# Shaping a minibinder against dimethyladenosine transferase

The target is dimethyladenosine transferase from Actinomycetes, possibly a single domain of it: MPDSAYVVSVDRLLDAPPERVFALLIDPEQQVRLDGSGTVKAVKQSRTPLRVGSTFDMHMKRGFAYSTRNTVTELEPDRLITWSTRPLTFPLSLLIGGRTWSYRLDPEGGATRVTETWDLRGEKNRALVAKAAGDPGKDMAATLERLADVLA

The starting design is a minibinder of 94 residues in three helices: DDDEEVEEESEEIIEEIVEKARDASADAVLAIIQQMRAFIGELEAARAKLKDAADKGDDAAAAFFLASLIIDFLDKLIDKLQEVYDELEEEEDD

Predicted starting complex, target first:
């Protein structure tokens, strides 16, 4: 299988400067209301401001409750944030984990093009997570739509 | 296809877990099995509620499917860990 089958990207032009967009993306509390999938329910633990190596933990529900740990792996102010996600809930922690979320911001004449990327190539069970996700592009686009709404 | 890839990657992960379990105590392996069974019970309860919400749309169907995938995976893993547990108990009795 080509590696591109495990990488999904969506983008949207947002009518706000990168600083305003990035401020929302680096705040775990904002991610709860921005989440287009409806599965992120609350912040369990976070320590802000985020930097590479910071963790933030989320309460999740997808028919059943579980929690995740997100570890920031890349952070370029107003340009890029990437984190890796794994479950904290046993035994899910044995089965899956290692996918990444990335948000890249490209300035465009006073506005910002945000590219959201979900990358399963570091996932220990890529096929299971991909199958469970179904069509992640729709939920990812919904996140960018909510981001646009908040910034309006 | 997608089902075959899930089976192949799941079997690889199971093999890795089983190999590490051979280095653990029989009591530790049993505790893991019991925790997995308890989690399966939670997933079965959640799935039963989702089944009753059959007309709720795609989100309920997706959650039902996810719970089923995890249960199937854990059942296979428990079967293998039970074999490891039995092997470790036999070695300790010698």
């Amino acid at each position: 299988m080509p590696d591109s089958a495990y990488v999904v990207s969506v983008d949207r032009l947002l009518d706000a400067p990168p600083e305003r967009v990035f401020a929302l993306l680096i705040d775990p509390e904002q991610q709860v209301r921005l989440d287009g999938s409806g599965t992120v329910k609350a912040v369990k633990q976070s320590r802000t401001p985020l930097r590479v190596g910071s963790t933030f933990d989320m309460h999740m529900k997808r028919g059943f409750a579980y929690s995740t740990r997100n570890t920031v792996t890349e952070l370029e102010p107003d340009r890029l944030i990437t984190w890796s996600t794994r479950p904290l809930t046993f035994p899910l922690s044995l089965l899956i984990g290692g996918r990444t979320w990335s948000y890249r911001l490209d300035p465009e004449g006073g506005a910002t093009r945000v590219t959201e990327t979900w990358d399963l190539r570091g996932e220990k069970n890529r096929a299971l997570v991909a199958k469970a996700a179904g069509d992640p592009g729709k939920d990812m686009a919904a996140t960018l739509e909510r981001l646009a709404d908040v910034l309006a | 296809d997608d089902d075959e890839e899930v089976e192949e990657e799941s079997e690889e992960i199971i093999e890795e877990i089983v190999e590490k379990a051979r280095d653990a105590s029989a009591d530790a392996v049993l505790a893991i099995i019991q925790q997995m069974r308890a989690f399966i019970g939670e997933l079965e309860a959640a799935r039963a509620k989702l089944k009753d919400a059959a007309d709720k749309g795609d989100d309920a169907a997706a959650a039902f499917f996810l719970a089923s995938l995890i249960i199937d995976f854990l059942d296979k893993l428990i079967d293998k860990l039970q074999e490891v547990y039995d092997e470790l108990e036999e070695e300790e009795d010698d």

The site has a polar edge and a greasy patch. Binder helix 1 runs along the edge, formed by target Lys124 to Lys131, while helices 2 and 3 cover target Phe64, Phe90, Pro91, Leu92 and Leu95. Every structure and outcome here is a model's prediction, plausible but never measured.

Each round makes substitutions in the reference, meaning the best binder so far, which at first is the starting design.

## Around the rim of the site

Do Gln35Phe and Ala63Ser leave binding unchanged?

Result: No, predicted binding goes down. Binder Phe35 rests on target Phe90, as the glutamine did, so the ring finds no new partner. Binder position 63 only grazes target Arg62 and Gly63 either way. The contacts don't explain the decline.

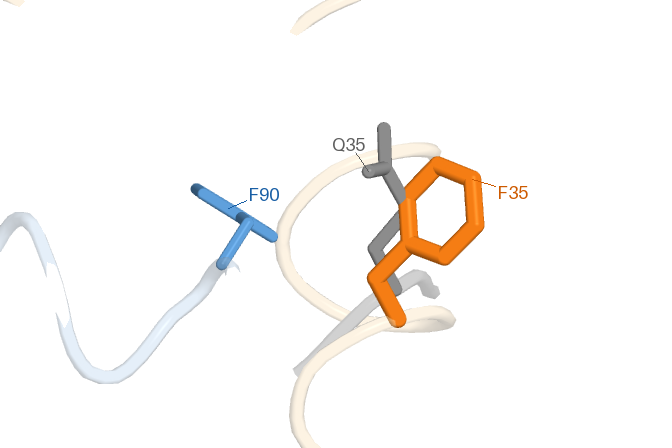
Gln35Phe beside target Phe90, with the old side chain gray, the new one orange and target residues blue. Here and below, any dashes link polar atoms that lie close in one sampled model; some don't hold up in repeat predictions, and the text doesn't count them.

Would you expect Glu9Thr, Ile17Asn, Ala46Val and Phe65Tyr to loosen the binder's hold?

Result: Yes, the modelled hold loosens. Binder Glu9 had a salt bridge to target Arg126 and hydrogen bonds to the backbone of Arg126 and Ala127; the shorter threonine just touches target Asn125. Binder Asn17 puts a polar group against target Leu94, Val46 presses on target Gly63 and Phe64, and Tyr65 stays on target Lys131. No single culprit can be separated out.

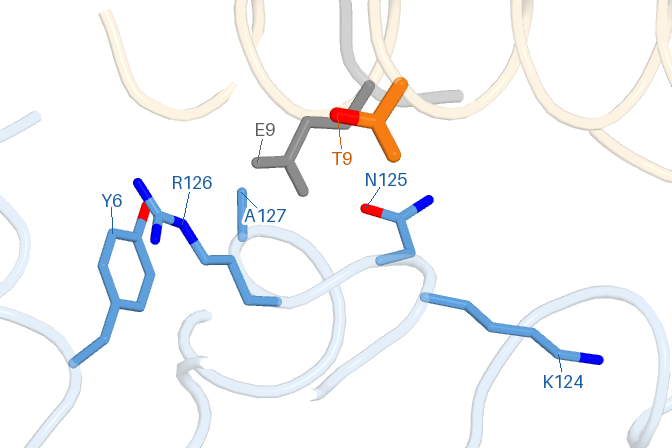
Glu9Thr with target Asn125, Arg126 and Ala127.

Up, down or flat: binding after Ser10Asn, Lys20Ile, Ala28Glu and Ala31Asp?

Result: About flat, in the prediction. Binder Asn10 keeps the serine's hydrogen bond to target Asn125, and the other three positions make no lasting contact. The bridge from binder Glu9 to target Arg126 disappears, hinting that it is dispensable.

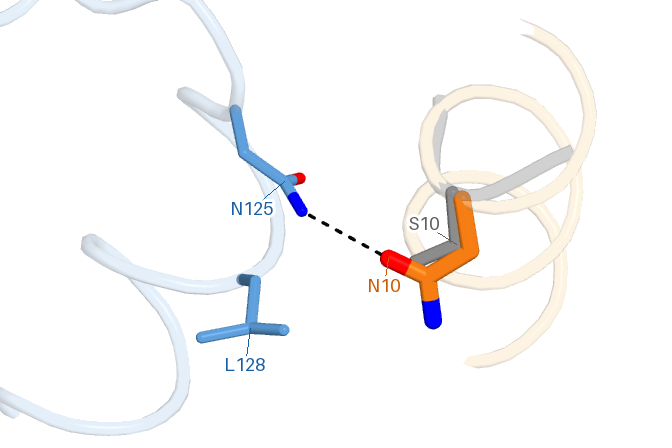
Ser10Asn with target Asn125 and Leu128.

## Helix 3 and the neighboring face of helix 1

Is the variant with Phe65Ile and Leu66Phe better, worse or the same as the reference?

Result: Better, by prediction, and it becomes the reference. Binder Leu66 touched target Arg62 and Phe64; phenylalanine keeps both and also reaches target Tyr66 and Ala132. Binder Ile65 largely gives up the old ring's contact with target Lys131, which binder Leu69 now packs against. A broad ring probably fills the space at 66 more fully, though the two substitutions share the credit.

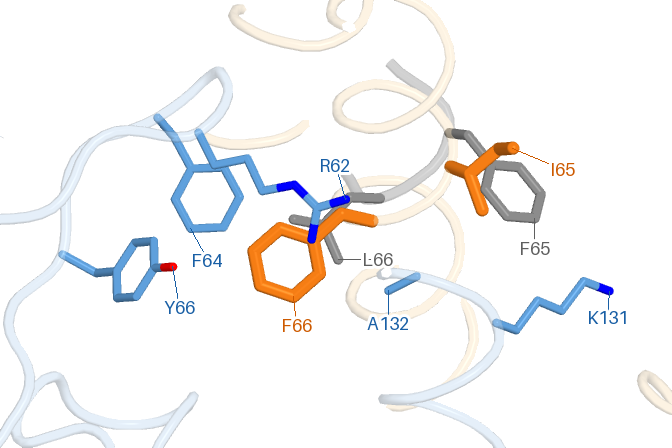
Leu66Phe and Phe65Ile among target Arg62, Phe64, Tyr66, Lys131 and Ala132.

Do Val6Ile and Ala62Ser improve complementarity with the target?

Result: No, computed binding is essentially unchanged. Binder Ile6 adds target Lys131 to the valine's partners, Ala127 and Leu128. Binder Ser62 hydrogen-bonds to target Arg62 and the backbone of Ala132, which alanine only brushed. Such bonds may do little more than replace those made with water.

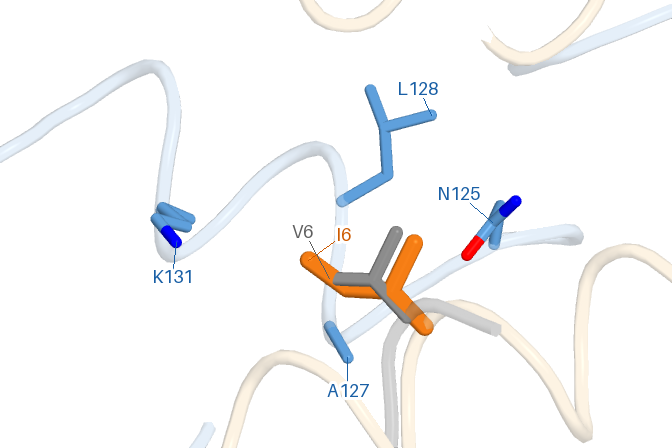
Val6Ile against target Ala127, Leu128 and Lys131.

Would I regret ordering Ile13Met, Asp58Glu, Leu69Phe and Leu74Asp together?

Result: Probably; predicted binding gets much worse. Binder Leu74 lay on target Pro91, and aspartate all but loses that contact while bringing a charge to a greasy surface, a likely cost. Binder Phe69 loses target Ala132, and Phe66 loses target Tyr66. Binder Met13 gains target Leu95, while Glu58 has no lasting partner.

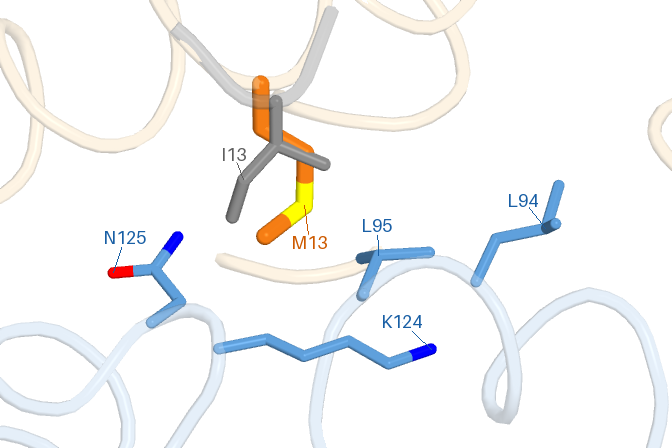
Ile13Met with target Leu94, Leu95, Lys124 and Asn125.

Do Asp2Val and Ala62Ser leave binding unchanged?

Result: Yes, the prediction is about the same. Binder Val2 settles on target Met1 and Lys131, where aspartate only skimmed Met1, and binder Ser62 forms its two hydrogen bonds again. Once more, added contacts bring no clear benefit.

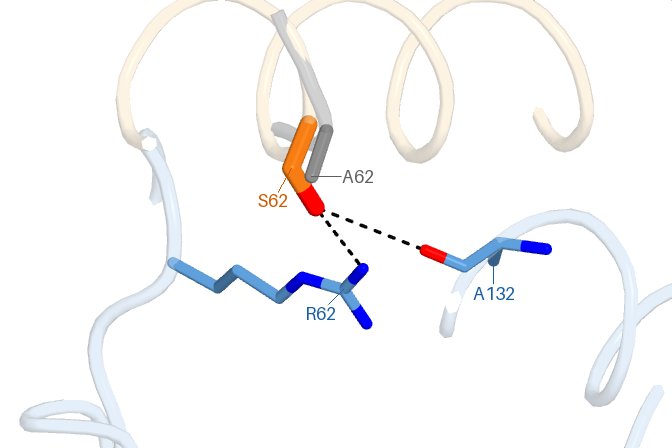
Ala62Ser with target Arg62 and Ala132.

Would you expect Glu9Lys and Ala54Val to loosen the hold?

Result: No, the modelled hold is roughly unchanged. Binder Lys9 trades the glutamate's bonds to target Arg126 and Ala127 for packing on Asn125, and binder position 54 stays off the interface. Binder Glu5 takes over the salt bridge to target Arg126, which may cushion the charge reversal. Position 9 apparently need not be acidic.

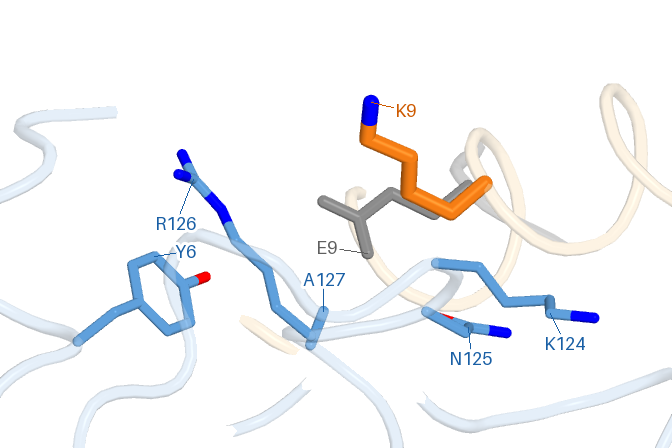
Glu9Lys near target Asn125, Arg126 and Ala127.

## Where helices 2 and 3 meet the target

Up, down or flat: binding after Leu43Lys, Leu50Thr, Leu69Lys and Leu74Tyr?

Result: Far down in the prediction, with no trustworthy placement of the binder, so the new contacts are unknown. Previously, binder Leu43 covered target Phe64, Leu50 grazed target Gly63, Leu69 lay on target Leu128, Lys131 and Ala132, and Leu74 met target Pro91. Replacing four leucines with more polar residues could disturb both the interface and the binder's own core.

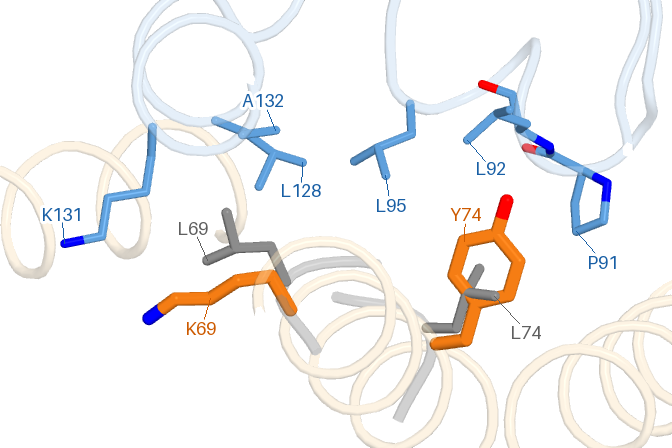
Leu74Tyr and Leu69Lys with target Pro91, Leu95, Leu128, Lys131 and Ala132.

Is the variant with Leu43Arg and Phe73Leu better, worse or the same as the reference?

Result: About the same, as computed. Binder Arg43 still packs on target Phe64, perhaps through its hydrocarbon stem, and the smaller binder Leu73 still reaches target Leu95. A positive charge at 43 can therefore be tolerated, and a ring at 73 seems optional.

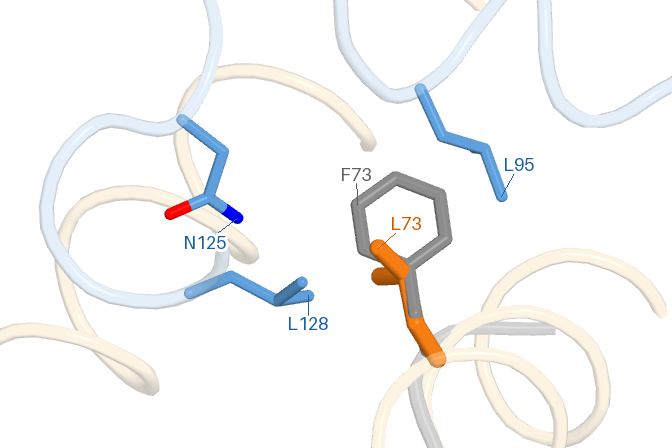
Phe73Leu with target Leu95, Asn125 and Leu128.

Do Glu9Met, Ala46Phe, Ala62Leu and Phe66Tyr improve complementarity?

Result: No, predicted binding worsens sharply. Binder Tyr66 loses the phenylalanine's contact with target Tyr66. Two small binder alanines become bulky, with Phe46 against target Gly63 and Phe64 and Leu62 against target Gly134. Binder Met9 lies along target Asn125 to Ala127 without the glutamate's polar bonds. Crowding near target Phe64 is one possible explanation.

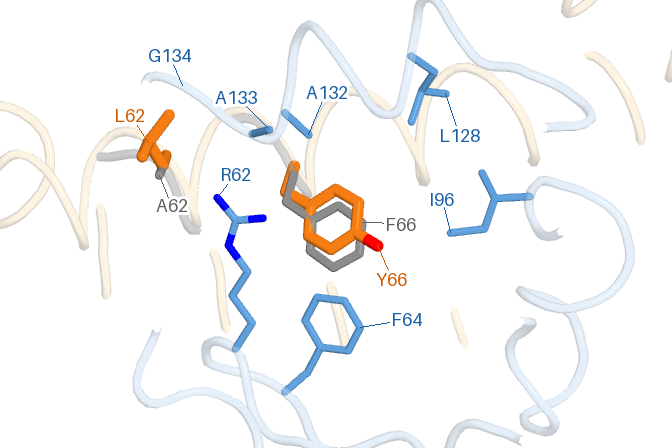
Phe66Tyr and Ala62Leu with target Arg62, Phe64, Ala132 and Gly134.

Would I regret ordering Ile17Phe, Leu50Lys, Ala63Asp and Leu69Arg?

Result: Probably; modelled binding falls a long way, even though binder Asp63 gains a salt bridge to target Arg62. Binder Arg69 loses target Ala132 and brings a positive charge up to target Lys131, and binder Phe66 again slips off target Tyr66. Binder Phe17 stays on target Leu94, and position 50 remains marginal. Losing the leucine at 69 is a plausible contributor.

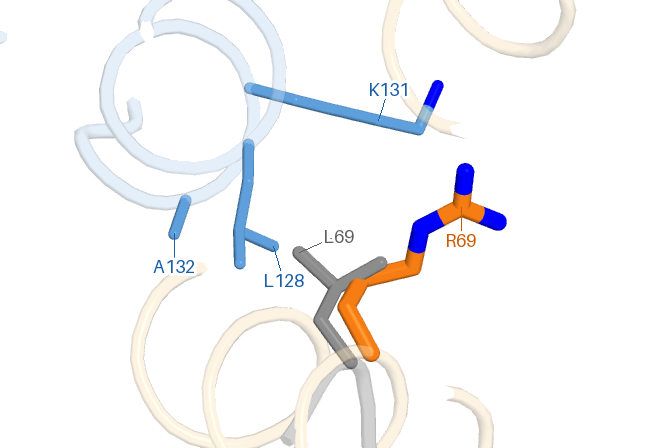
Leu69Arg with target Leu128, Lys131 and Ala132.

## Helix 1 along the polar edge, and the adjoining patch

Do Val6Ile, Glu9Tyr, Gly57Asp and Ala62Ser leave binding unchanged?

Result: No, predicted binding goes up, and all four pass into the new reference. Binder Tyr9 gives up the salt bridge but lies across target Asn125, Arg126 and Ala127, hydrogen-bonding to Arg126. Binder Ile6 adds target Lys131 and a backbone hydrogen bond to Asn125, Ser62 repeats its bonds, and Phe66 extends to target Leu92 and Ile96.

Val6Ile and Ala62Ser were neutral as a pair, so the tyrosine, offering both a flat surface and a polar tip, is the likeliest source of the gain. Binder Asp57, in a loop with no lasting target contact, could still help indirectly.

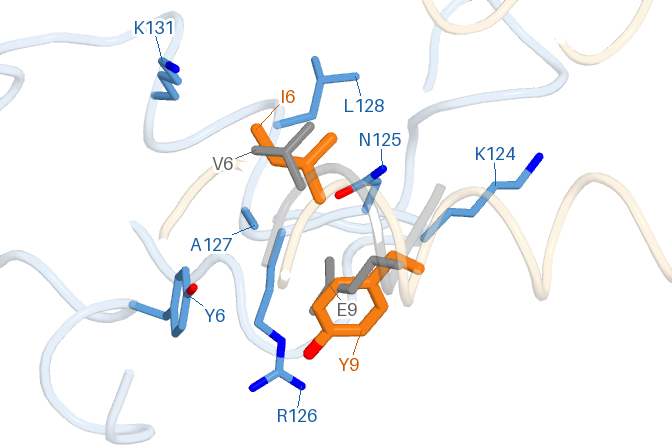
Glu9Tyr and Val6Ile along target Asn125, Arg126, Ala127, Leu128 and Lys131.

Would you expect Ile6Met, Ser10Arg, Phe39Asn and Ala46Leu to loosen the hold?

Result: Yes, the modelled hold loosens greatly, and the binder shifts on the target. Binder Asn39 abandons the ring's contacts with target Phe64 and Pro91. Binder Met6 leaves target Ala127, Leu128 and Lys131, and Arg10 loses the serine's hydrogen bond to target Asn125. Binder Leu46 does reach target Phe64, but several anchors seem to have gone at once.

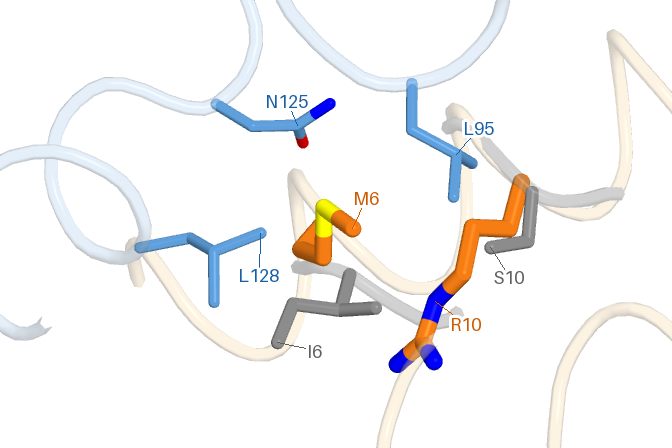
Ile6Met and Ser10Arg near target Leu95, Asn125 and Leu128, with the old binder laid onto the new pose.

Up, down or flat: binding after Asp2Phe, Asp3Tyr, Ile32Val and Ile70Trp?

Result: Steeply down, the model predicts. Binder Tyr3 loses the aspartate's salt bridge to target Lys131. Binder Trp70 gains target Ile96 and Leu128 but leaves Phe64, while binder Phe66 loses target Tyr66, suggesting that tryptophan is too large here. Binder Val32 keeps target Phe90, and Phe2 spreads over target Met1, Tyr6 and their neighbors without rescuing the design.

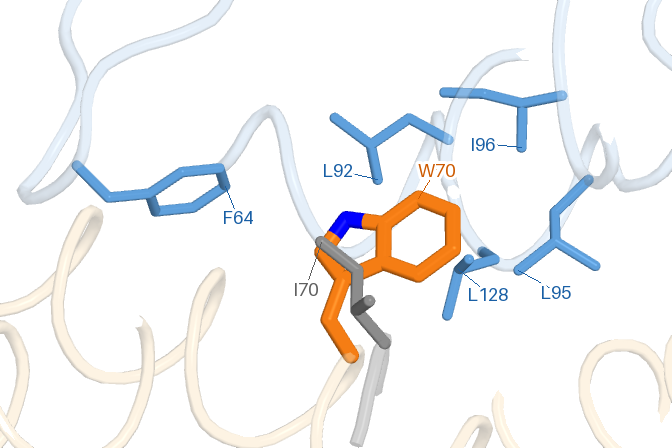
Ile70Trp among target Phe64, Leu92, Leu95, Ile96 and Leu128.

Is the variant with Ile6Ala, Ile13His, Leu43Ala and Leu69Glu better, worse or the same as the reference?

Result: Far worse, by prediction. Binder Ala6 is too short to keep the isoleucine's packing on target Ala127, Leu128 and Lys131, and Ala43 offers target Phe64 less surface. Binder His13 gains a hydrogen bond to the backbone of target Leu94, and Glu69 bridges to target Lys131 while losing Ala132. The new polar bonds probably cannot repay the lost hydrophobic packing.

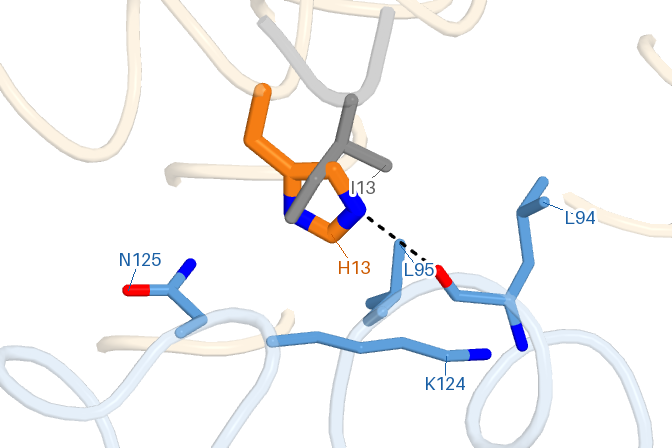
Ile13His with target Leu94, Leu95, Lys124 and Asn125.

## What this target wants from a binder

The best design carries Val6Ile, Glu9Tyr, Gly57Asp, Ala62Ser, Phe65Ile and Leu66Phe. It is predicted to bind far better than the start, with a confidently modelled interface: DDDEEIEEYSEEIIEEIVEKARDASADAVLAIIQQMRAFIGELEAARAKLKDAADKDDDAASAFIFASLIIDFLDKLIDKLQEVYDELEEEEDD

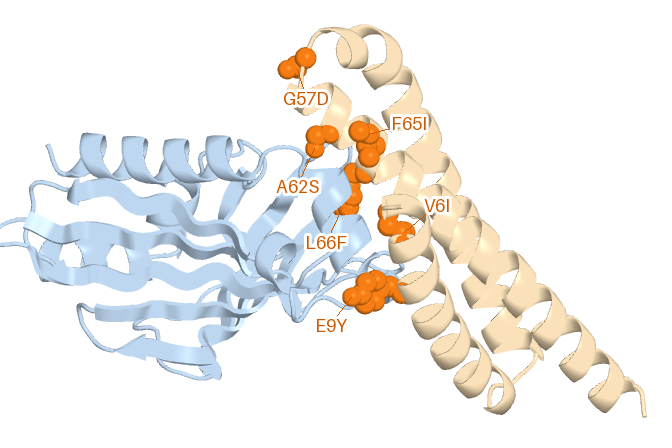
The final complex, with the target pale blue, the binder pale orange and side chains that differ from the start as orange spheres.

The predictions favor a well-fitted hydrophobic center. Binder Phe66 spans target Arg62, Phe64, Tyr66, Leu92, Ile96 and Ala132, with binder Phe39, Ile70 and Leu74 covering the patch around target Pro91. Binder Leu69 suits target Leu128, Lys131 and Ala132: every variant replacing it fares far worse, though always alongside other substitutions. Binder positions 43 and 73 are more forgiving, accepting arginine and leucine respectively.

Along the polar edge, the predictions favor a branched hydrophobic residue at binder position 6, tyrosine at 9, and a small hydrogen-bonding residue at 10 facing target Asn125. Binder Asp3 pairs with target Lys131, and alanine or serine suits binder position 62.

On the evidence of combined substitutions, they argue against bulk at binder positions 46, 62 and 70, polar residues at 39 and 74, and trading snug hydrophobic packing for a new salt bridge.